Engineer: The target is a cytoplasmic protein from the PVC group, possibly just one domain of it: MSEENTLENIKIDGSNLWKEENFTDLQVGSIRKMTPIKLDGTEDEMRTATYSATTNIMTPNGALPISGEIEATNLEEAVENFSDAINAAVKKLQEDMIKMQQEQANKIVTPEELRGGKNDIII

The starting design is this nanobody: QVQLQESGGGLVQPGGSLRLSCAASGSISSIFFLGWYRQPPGKQREWVATITNTGTTFYADSVKGRFAISRDNAKNTVYLQMNDLKPEDTAVYYCNAIMINSNSWGQGTQVTVSS

Modelled complex:
Amino acid sequence: MSEENTLENIKIDGSNLWKEENFTDLQVGSIRKMTPIKLDGTEDEMRTATYSATTNIMTPNGALPISGEIEATNLEEAVENFSDAINAAVKKLQEDMIKMQQEQANKIVTPEELRGGKNDIII
Amino acid sequence: QVQLQESGGGLVQPGGSLRLSCAASGSISSIFFLGWYRQPPGKQREWVATITNTGTTFYADSVKGRFAISRDNAKNTVYLQMNDLKPEDTAVYYCNAIMINSNSWGQGTQVTVSS
């Protein structure tokens, strides 16, 4: 037993377990499926599985992760709706950039300024 | 991956105007962010302007009111209209495209503002 565990009281919640699966085409991006699981490892039919899309946009300062929820009930629908989820996530990013520009009239706003926490917004 | 080529640079007097063009080898209509950067002599590259796929524009403070970025999706071209040019605008100007899993730079075009 470690001393850090006694100081931080870190516990995993066995009643809120999820199975994470990742599906990728090795080119455009990935679909992450989160399946709710009971402690015995079987699917928890009382909770709903979710799908999310992930990819990157490549900025001059490096890769910027883009992710968003996919409206889907199965993998086939998730593949079909992947583009809509990514486009919505990028649209949200663009809206946040507009809002930041309006609130910070003399600041430079770039995609890189939005990828971190609020400390990245002020630069 | 799209290829970019800048043109329109040159020598101009202070207070003059230039229009830079950036021709793309493919469609730009779905490119999320297109932009102009510049590298002044002996300095690091700096951001100038950005235009989104929906036409929203952003500018560095040093160029606001003097520069205008635009895009023509039918011609796959991005423009930078530069007015009221100053000696500090002297730089190599680069076009950049930010896409899913890819990023493209042009080779640059020289702008020199000198009396």

How does it sit?

Analyst: Numbering each chain sequentially, the binder's CDR3 pairs backbone to backbone with the target's strand at N56 and M58. Binder F32, F33 and CDR2 meet the target's helix between V90 and Q101, while framework Y37 and W105 rest against target P60. All structures and effects here are computed predictions, with no experiment to confirm them.

Engineer: The first trial is T56S in CDR2, where threonine rests on target I98. Does it compromise recognition?

Analyst: No, predicted recognition improves, and T56S enters the parent sequence, the best design so far. Serine touches the same residue, so the contacts don't explain the gain.

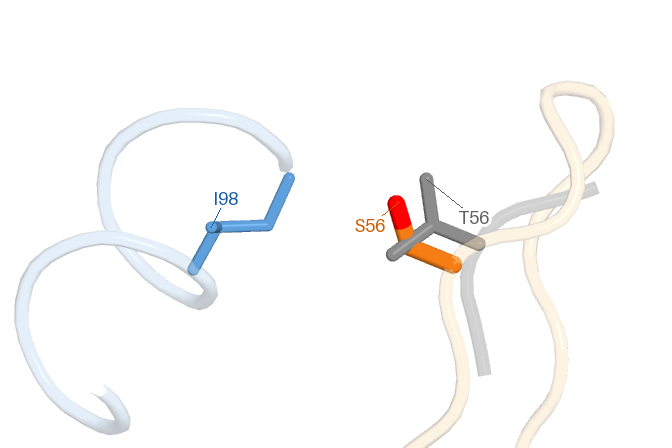
T56S beside target I98, with the old side chain gray, the new one orange and target residues blue. Dashes in these pictures mark polar contacts in a single prediction; the text follows the consensus of the predictions, so the two can differ.

Engineer: Next come F33L and N103D. F33, in CDR1, contacts target I57, L93, Q94 and M97, while N103, in CDR3, touches target M58 and hydrogen-bonds to its backbone. Is binding preserved, improved or reduced?

Analyst: Greatly reduced, in the prediction. No reliable pose emerges, and this trial alone cannot separate the two mutations.

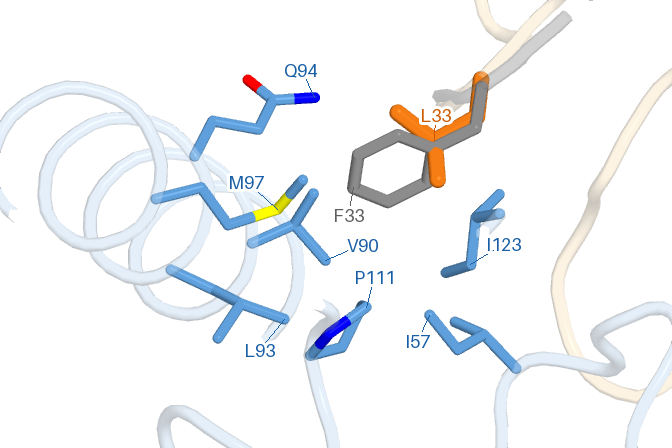
F33L with target I57, L93, Q94 and M97.

Engineer: Describe the change in predicted affinity when F33L alone replaces that ring.

Analyst: It falls steeply, again without a trustworthy pose. Leucine is hydrophobic too, but probably cannot span the target's strand and helix as phenylalanine does.

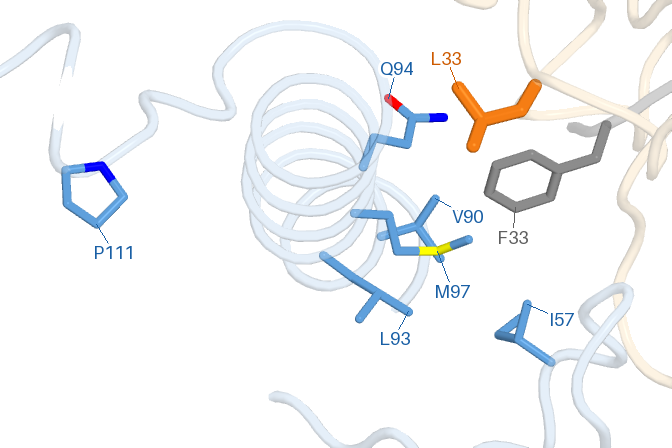
F33L alone, near target I57, V90, L93 and M97.

Engineer: What's the outcome of F33P with I98V? Binder I98, in CDR3, lies against target I57, T59 and P60.

Analyst: A large predicted reduction, with the binder's placement uncertain. Losing the ring may be enough, so valine's effect is unknown.

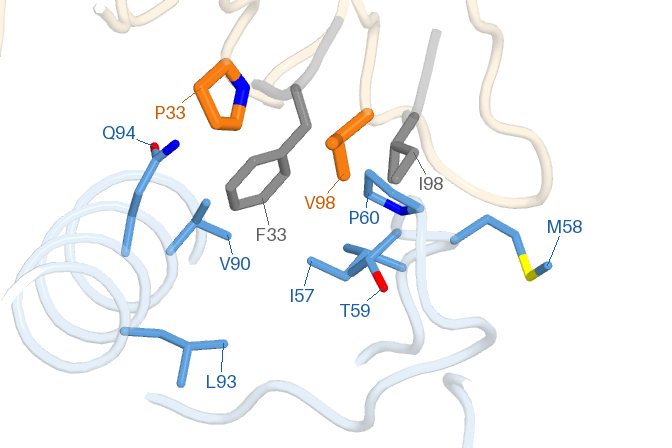
I98V and F33P with target I57, T59, P60 and L93.

Engineer: N101, in CDR3, hydrogen-bonds to the target backbone at Q27, V28 and N56. How does N101R compare with the parent sequence?

Analyst: It probably matches it, and is not kept. Arginine retains the Q27 and N56 bonds and packs against V28, while binder M99 loses its backbone bond to target M58. The changes may roughly cancel.

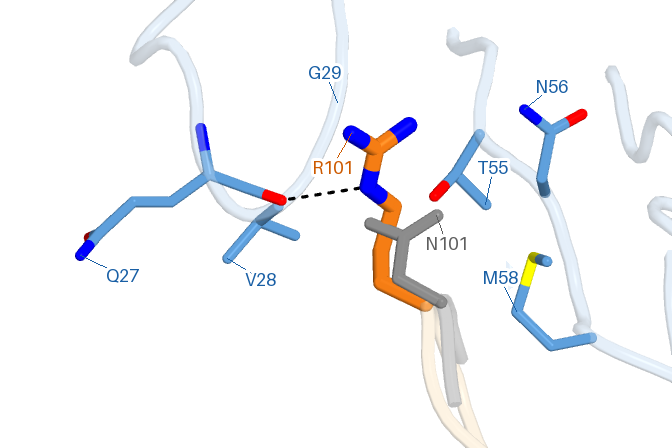
N101R with target Q27, V28 and N56.

Engineer: Will the target be bound less tightly after F33I, at the ring between its strand and helix?

Analyst: Yes, far less tightly by prediction, with no dependable pose. A branched chain seems a poor substitute for a flat ring.

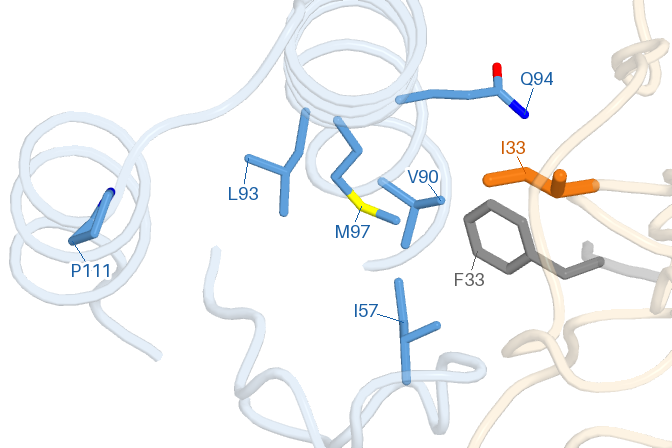
F33I with target I57, L93, Q94 and M97.

Engineer: F58, in CDR2, covers target M97, I98 and Q101, and N101 holds the target's backbone. Do F58Y and N101S together compromise recognition?

Analyst: Yes, predicted recognition suffers badly, and the complex is not placed convincingly. Either polar change could be responsible.

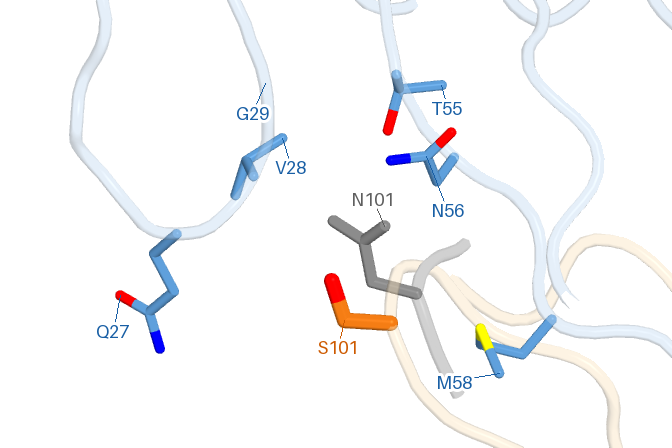
N101S with target Q27, V28 and N56.

Engineer: N103L replaces the asparagine bonded to target M58's backbone. Is binding preserved, improved or reduced?

Analyst: Predicted binding improves, so N103L joins T56S in the parent sequence. Leucine gives up the hydrogen bond but lies along target M58, T59 and P60. This largely nonpolar patch apparently rewards broader packing.

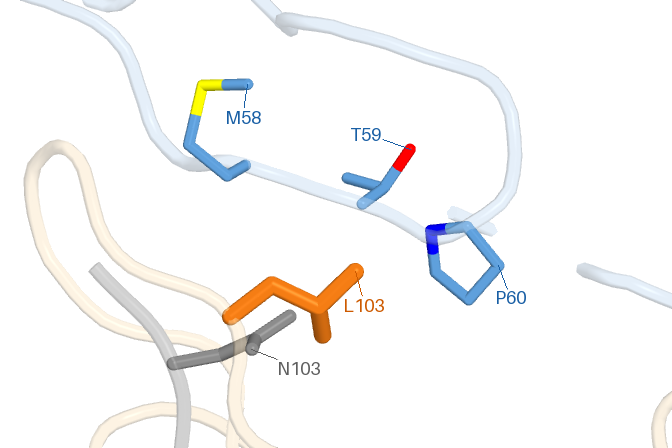
N103L with target M58, T59 and P60.

Engineer: Describe the effect of F58M, which replaces the ring on target M97, I98 and Q101.

Analyst: Predicted affinity holds steady, and the parent sequence stays. Methionine reaches all three residues, suggesting that a flexible hydrophobic chain can do the ring's job here.

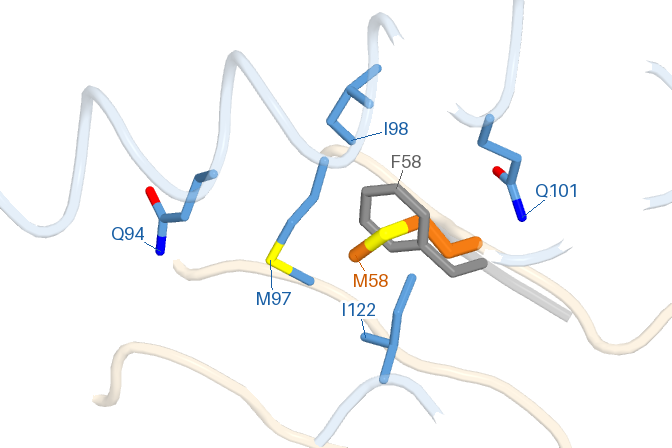
F58M with target M97, I98 and Q101.

Engineer: What's the outcome of F32V with F58W? F32, in CDR1, touches target V90, and its backbone bonds to target Q94.

Analyst: A predicted reduction. Both positions keep their partners and binder N101 gains a bond to target T55, but F33 loses target I57. The size changes may disturb the fit, though neither is isolated.

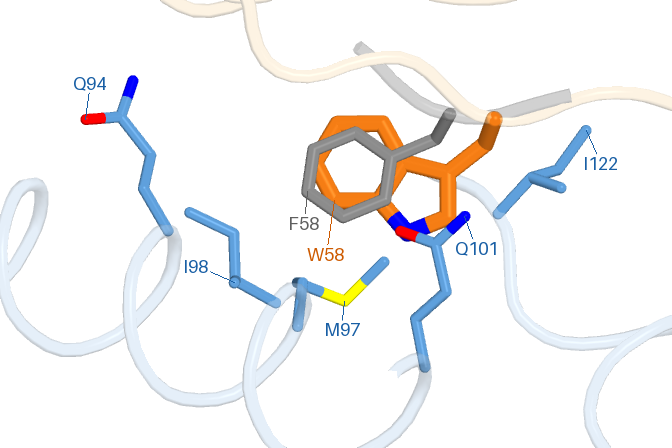
F58W with target Q94, M97, I98 and Q101.

Engineer: Evaluate F58Y alone, on that same stretch of helix.

Analyst: It is predicted to underperform the parent sequence by far. Tyrosine keeps phenylalanine's contacts and even bonds to target Q94's backbone. Its hydroxyl may be costly to bury against this greasy surface. The mutation could also account for the earlier loss with N101S.

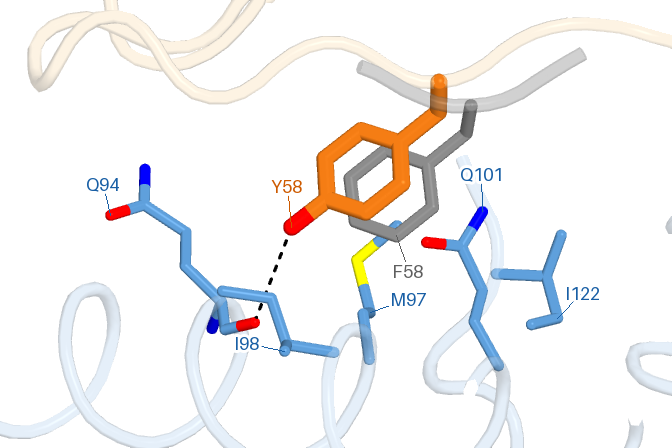
F58Y with target Q94, M97, I98 and Q101.

Engineer: N53, in CDR2, hydrogen-bonds to target Q94, and binder I98 now touches target I57, T59 and I123. Will N53H with I98Y loosen binding?

Analyst: Yes, the predicted loss is large. Histidine keeps the Q94 bond, and tyrosine contacts target I57, T59, P60 and P111. Both positions lose or lack contact with target I123, and so does F33, while F32 gains target I57. Extra bulk may be disruptive, but neither mutation can be singled out.

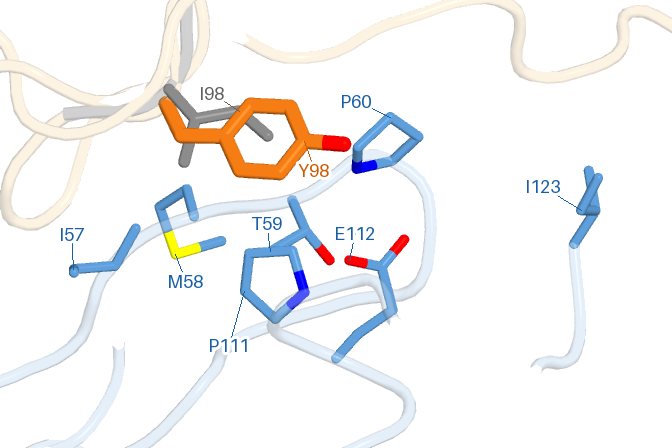
I98Y with target I57, T59, P60, P111 and I123.

Engineer: F32Y and F58I change the rings on target V90 and on target M97, I98 and Q101. Do they compromise recognition?

Analyst: No, predicted recognition is about the same, and neither is kept. Tyrosine adds a bond to target N87, while isoleucine no longer reaches target M97. Binder F33 gains target V90, and binder Y59 forms a backbone bond to target Q101. Gains may offset the lost packing.

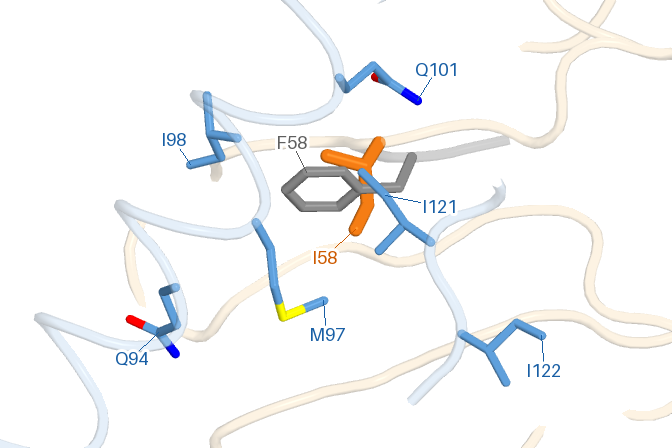
F58I with target M97, I98 and Q101.

Engineer: F33 now contacts target I57, L93, Q94, M97 and I123. Is binding preserved, improved or reduced with F33M?

Analyst: Sharply reduced, according to the prediction. The pose shifts, and methionine retains only target M97. The rigid ring probably helps seat the whole binder.

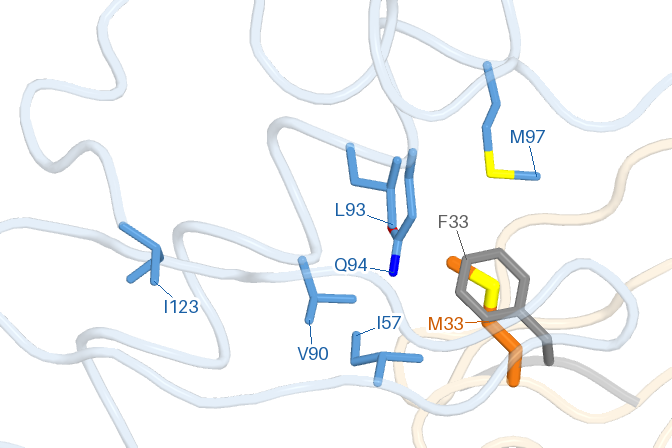
F33M with target I57, L93, Q94, M97 and I123.

Engineer: I100, in CDR3, sits against target T55 and I86. Describe the change with I100F.

Analyst: Predicted affinity falls, although phenylalanine also reaches target I57 and V90, and binder N101 gains a bond to target T55. The ring may crowd the strand and helix, so touching more need not mean fitting better.

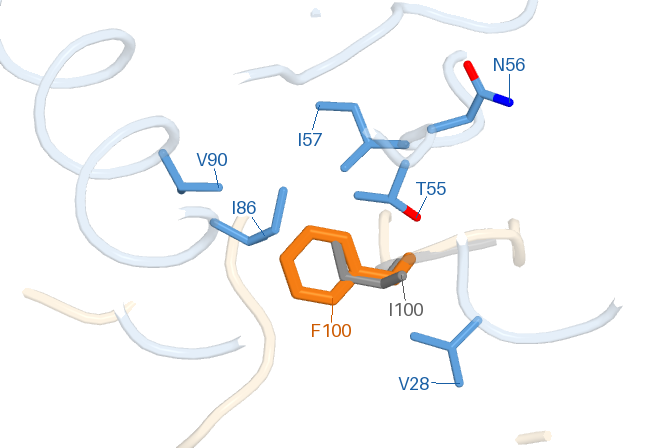
I100F with target T55, I57, I86 and V90.

Engineer: What's the outcome of F33H, putting a different ring against target I57, L93 and their neighbors?

Analyst: A large predicted reduction, with no credible pose. Histidine is aromatic, but probably too small and polar for this site.

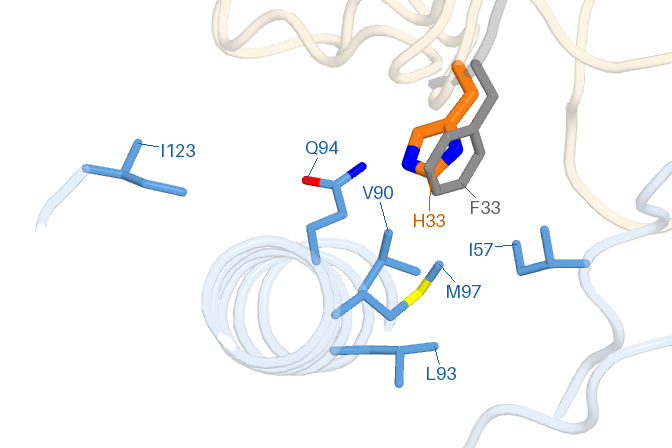
F33H with target I57, L93, M97 and I123.

Engineer: Evaluate F58K, where phenylalanine covers target M97, I98 and Q101.

Analyst: It is predicted to fall far below the parent sequence. Lysine keeps only Q101 and forms a salt bridge with target D120, which apparently cannot repay the lost hydrophobic packing.

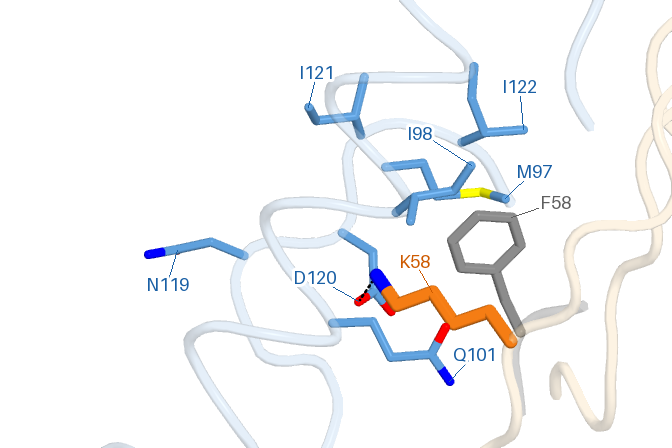
F58K with target M97, I98, Q101 and D120.

Engineer: Now F58M, on that helix, comes with S102W in CDR3, where serine only grazes target M58. Will the target be bound less tightly?

Analyst: No, more tightly by prediction, and both enter the parent sequence. Methionine keeps the three helix contacts, and binder Y59 gains a backbone bond to target Q101. F58M alone is neutral, which points to tryptophan or the combination. The contacts don't show why: W102 hardly meets the target, F33 loses target I57 and L93, and binder I98 loses target I57.

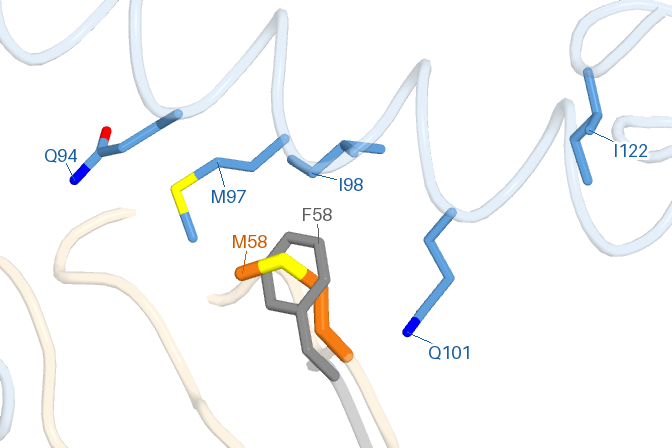
F58M with target Q94, M97, I98 and Q101.

Engineer: F33 now rests on target Q94 and M97, and binder T57, in CDR2, brushes target Q101. Do F33Y and T57S compromise recognition?

Analyst: Yes, predicted recognition drops heavily. Tyrosine trades target M97 for I123, while serine stays marginal. The hydroxyl is the likelier cause given the other F33 results, but it is not tested alone.

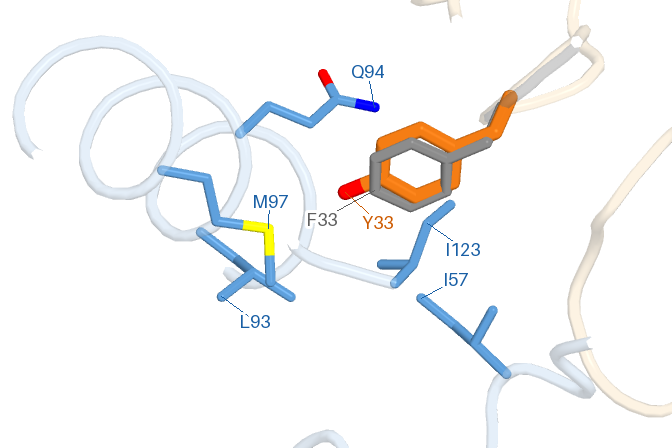
F33Y with target Q94, M97 and I123.

Engineer: Which design comes out best?

Analyst: The one carrying T56S, F58M, S102W and N103L, predicted to be far better than the start, with a confident interface: QVQLQESGGGLVQPGGSLRLSCAASGSISSIFFLGWYRQPPGKQREWVATITNTGSTMYADSVKGRFAISRDNAKNTVYLQMNDLKPEDTAVYYCNAIMINWLSWGQGTQVTVSS

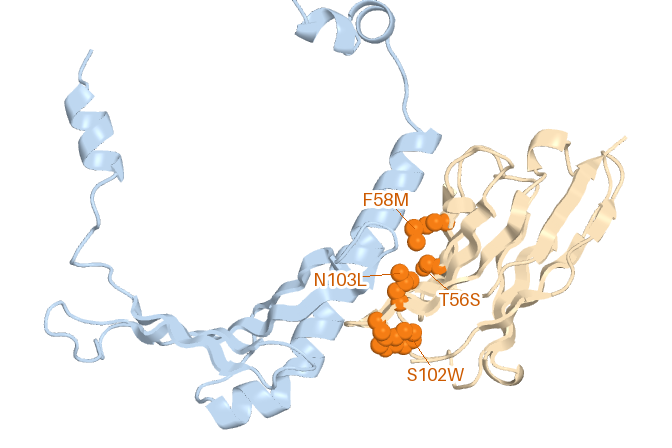
The final complex, with the target pale blue, the binder pale orange and side chains that differ from the start as orange spheres.

Engineer: So what does this target want from a binder?

Analyst: The predictions favor hydrophobic packing on its helix and backbone pairing along its strand. Binder F33 matters most clearly, since every trial replacing it fares far worse. Binder position 58 suits phenylalanine or methionine against target M97, I98 and Q101, and rejects tyrosine and lysine. Binder position 103 prefers leucine to asparagine beside target M58 and P60. Serine is favored at binder 56, as is tryptophan at 102 alongside F58M, both for unclear reasons.

The best design also keeps binder N53 bonded to target Q94, and binder M99 and N101 paired with the strand, though arginine is tolerated at 101. The predictions argue against a phenylalanine in place of binder I100, and against polar or charged groups on the hydrophobic helix face, even when they add a hydrogen bond or salt bridge.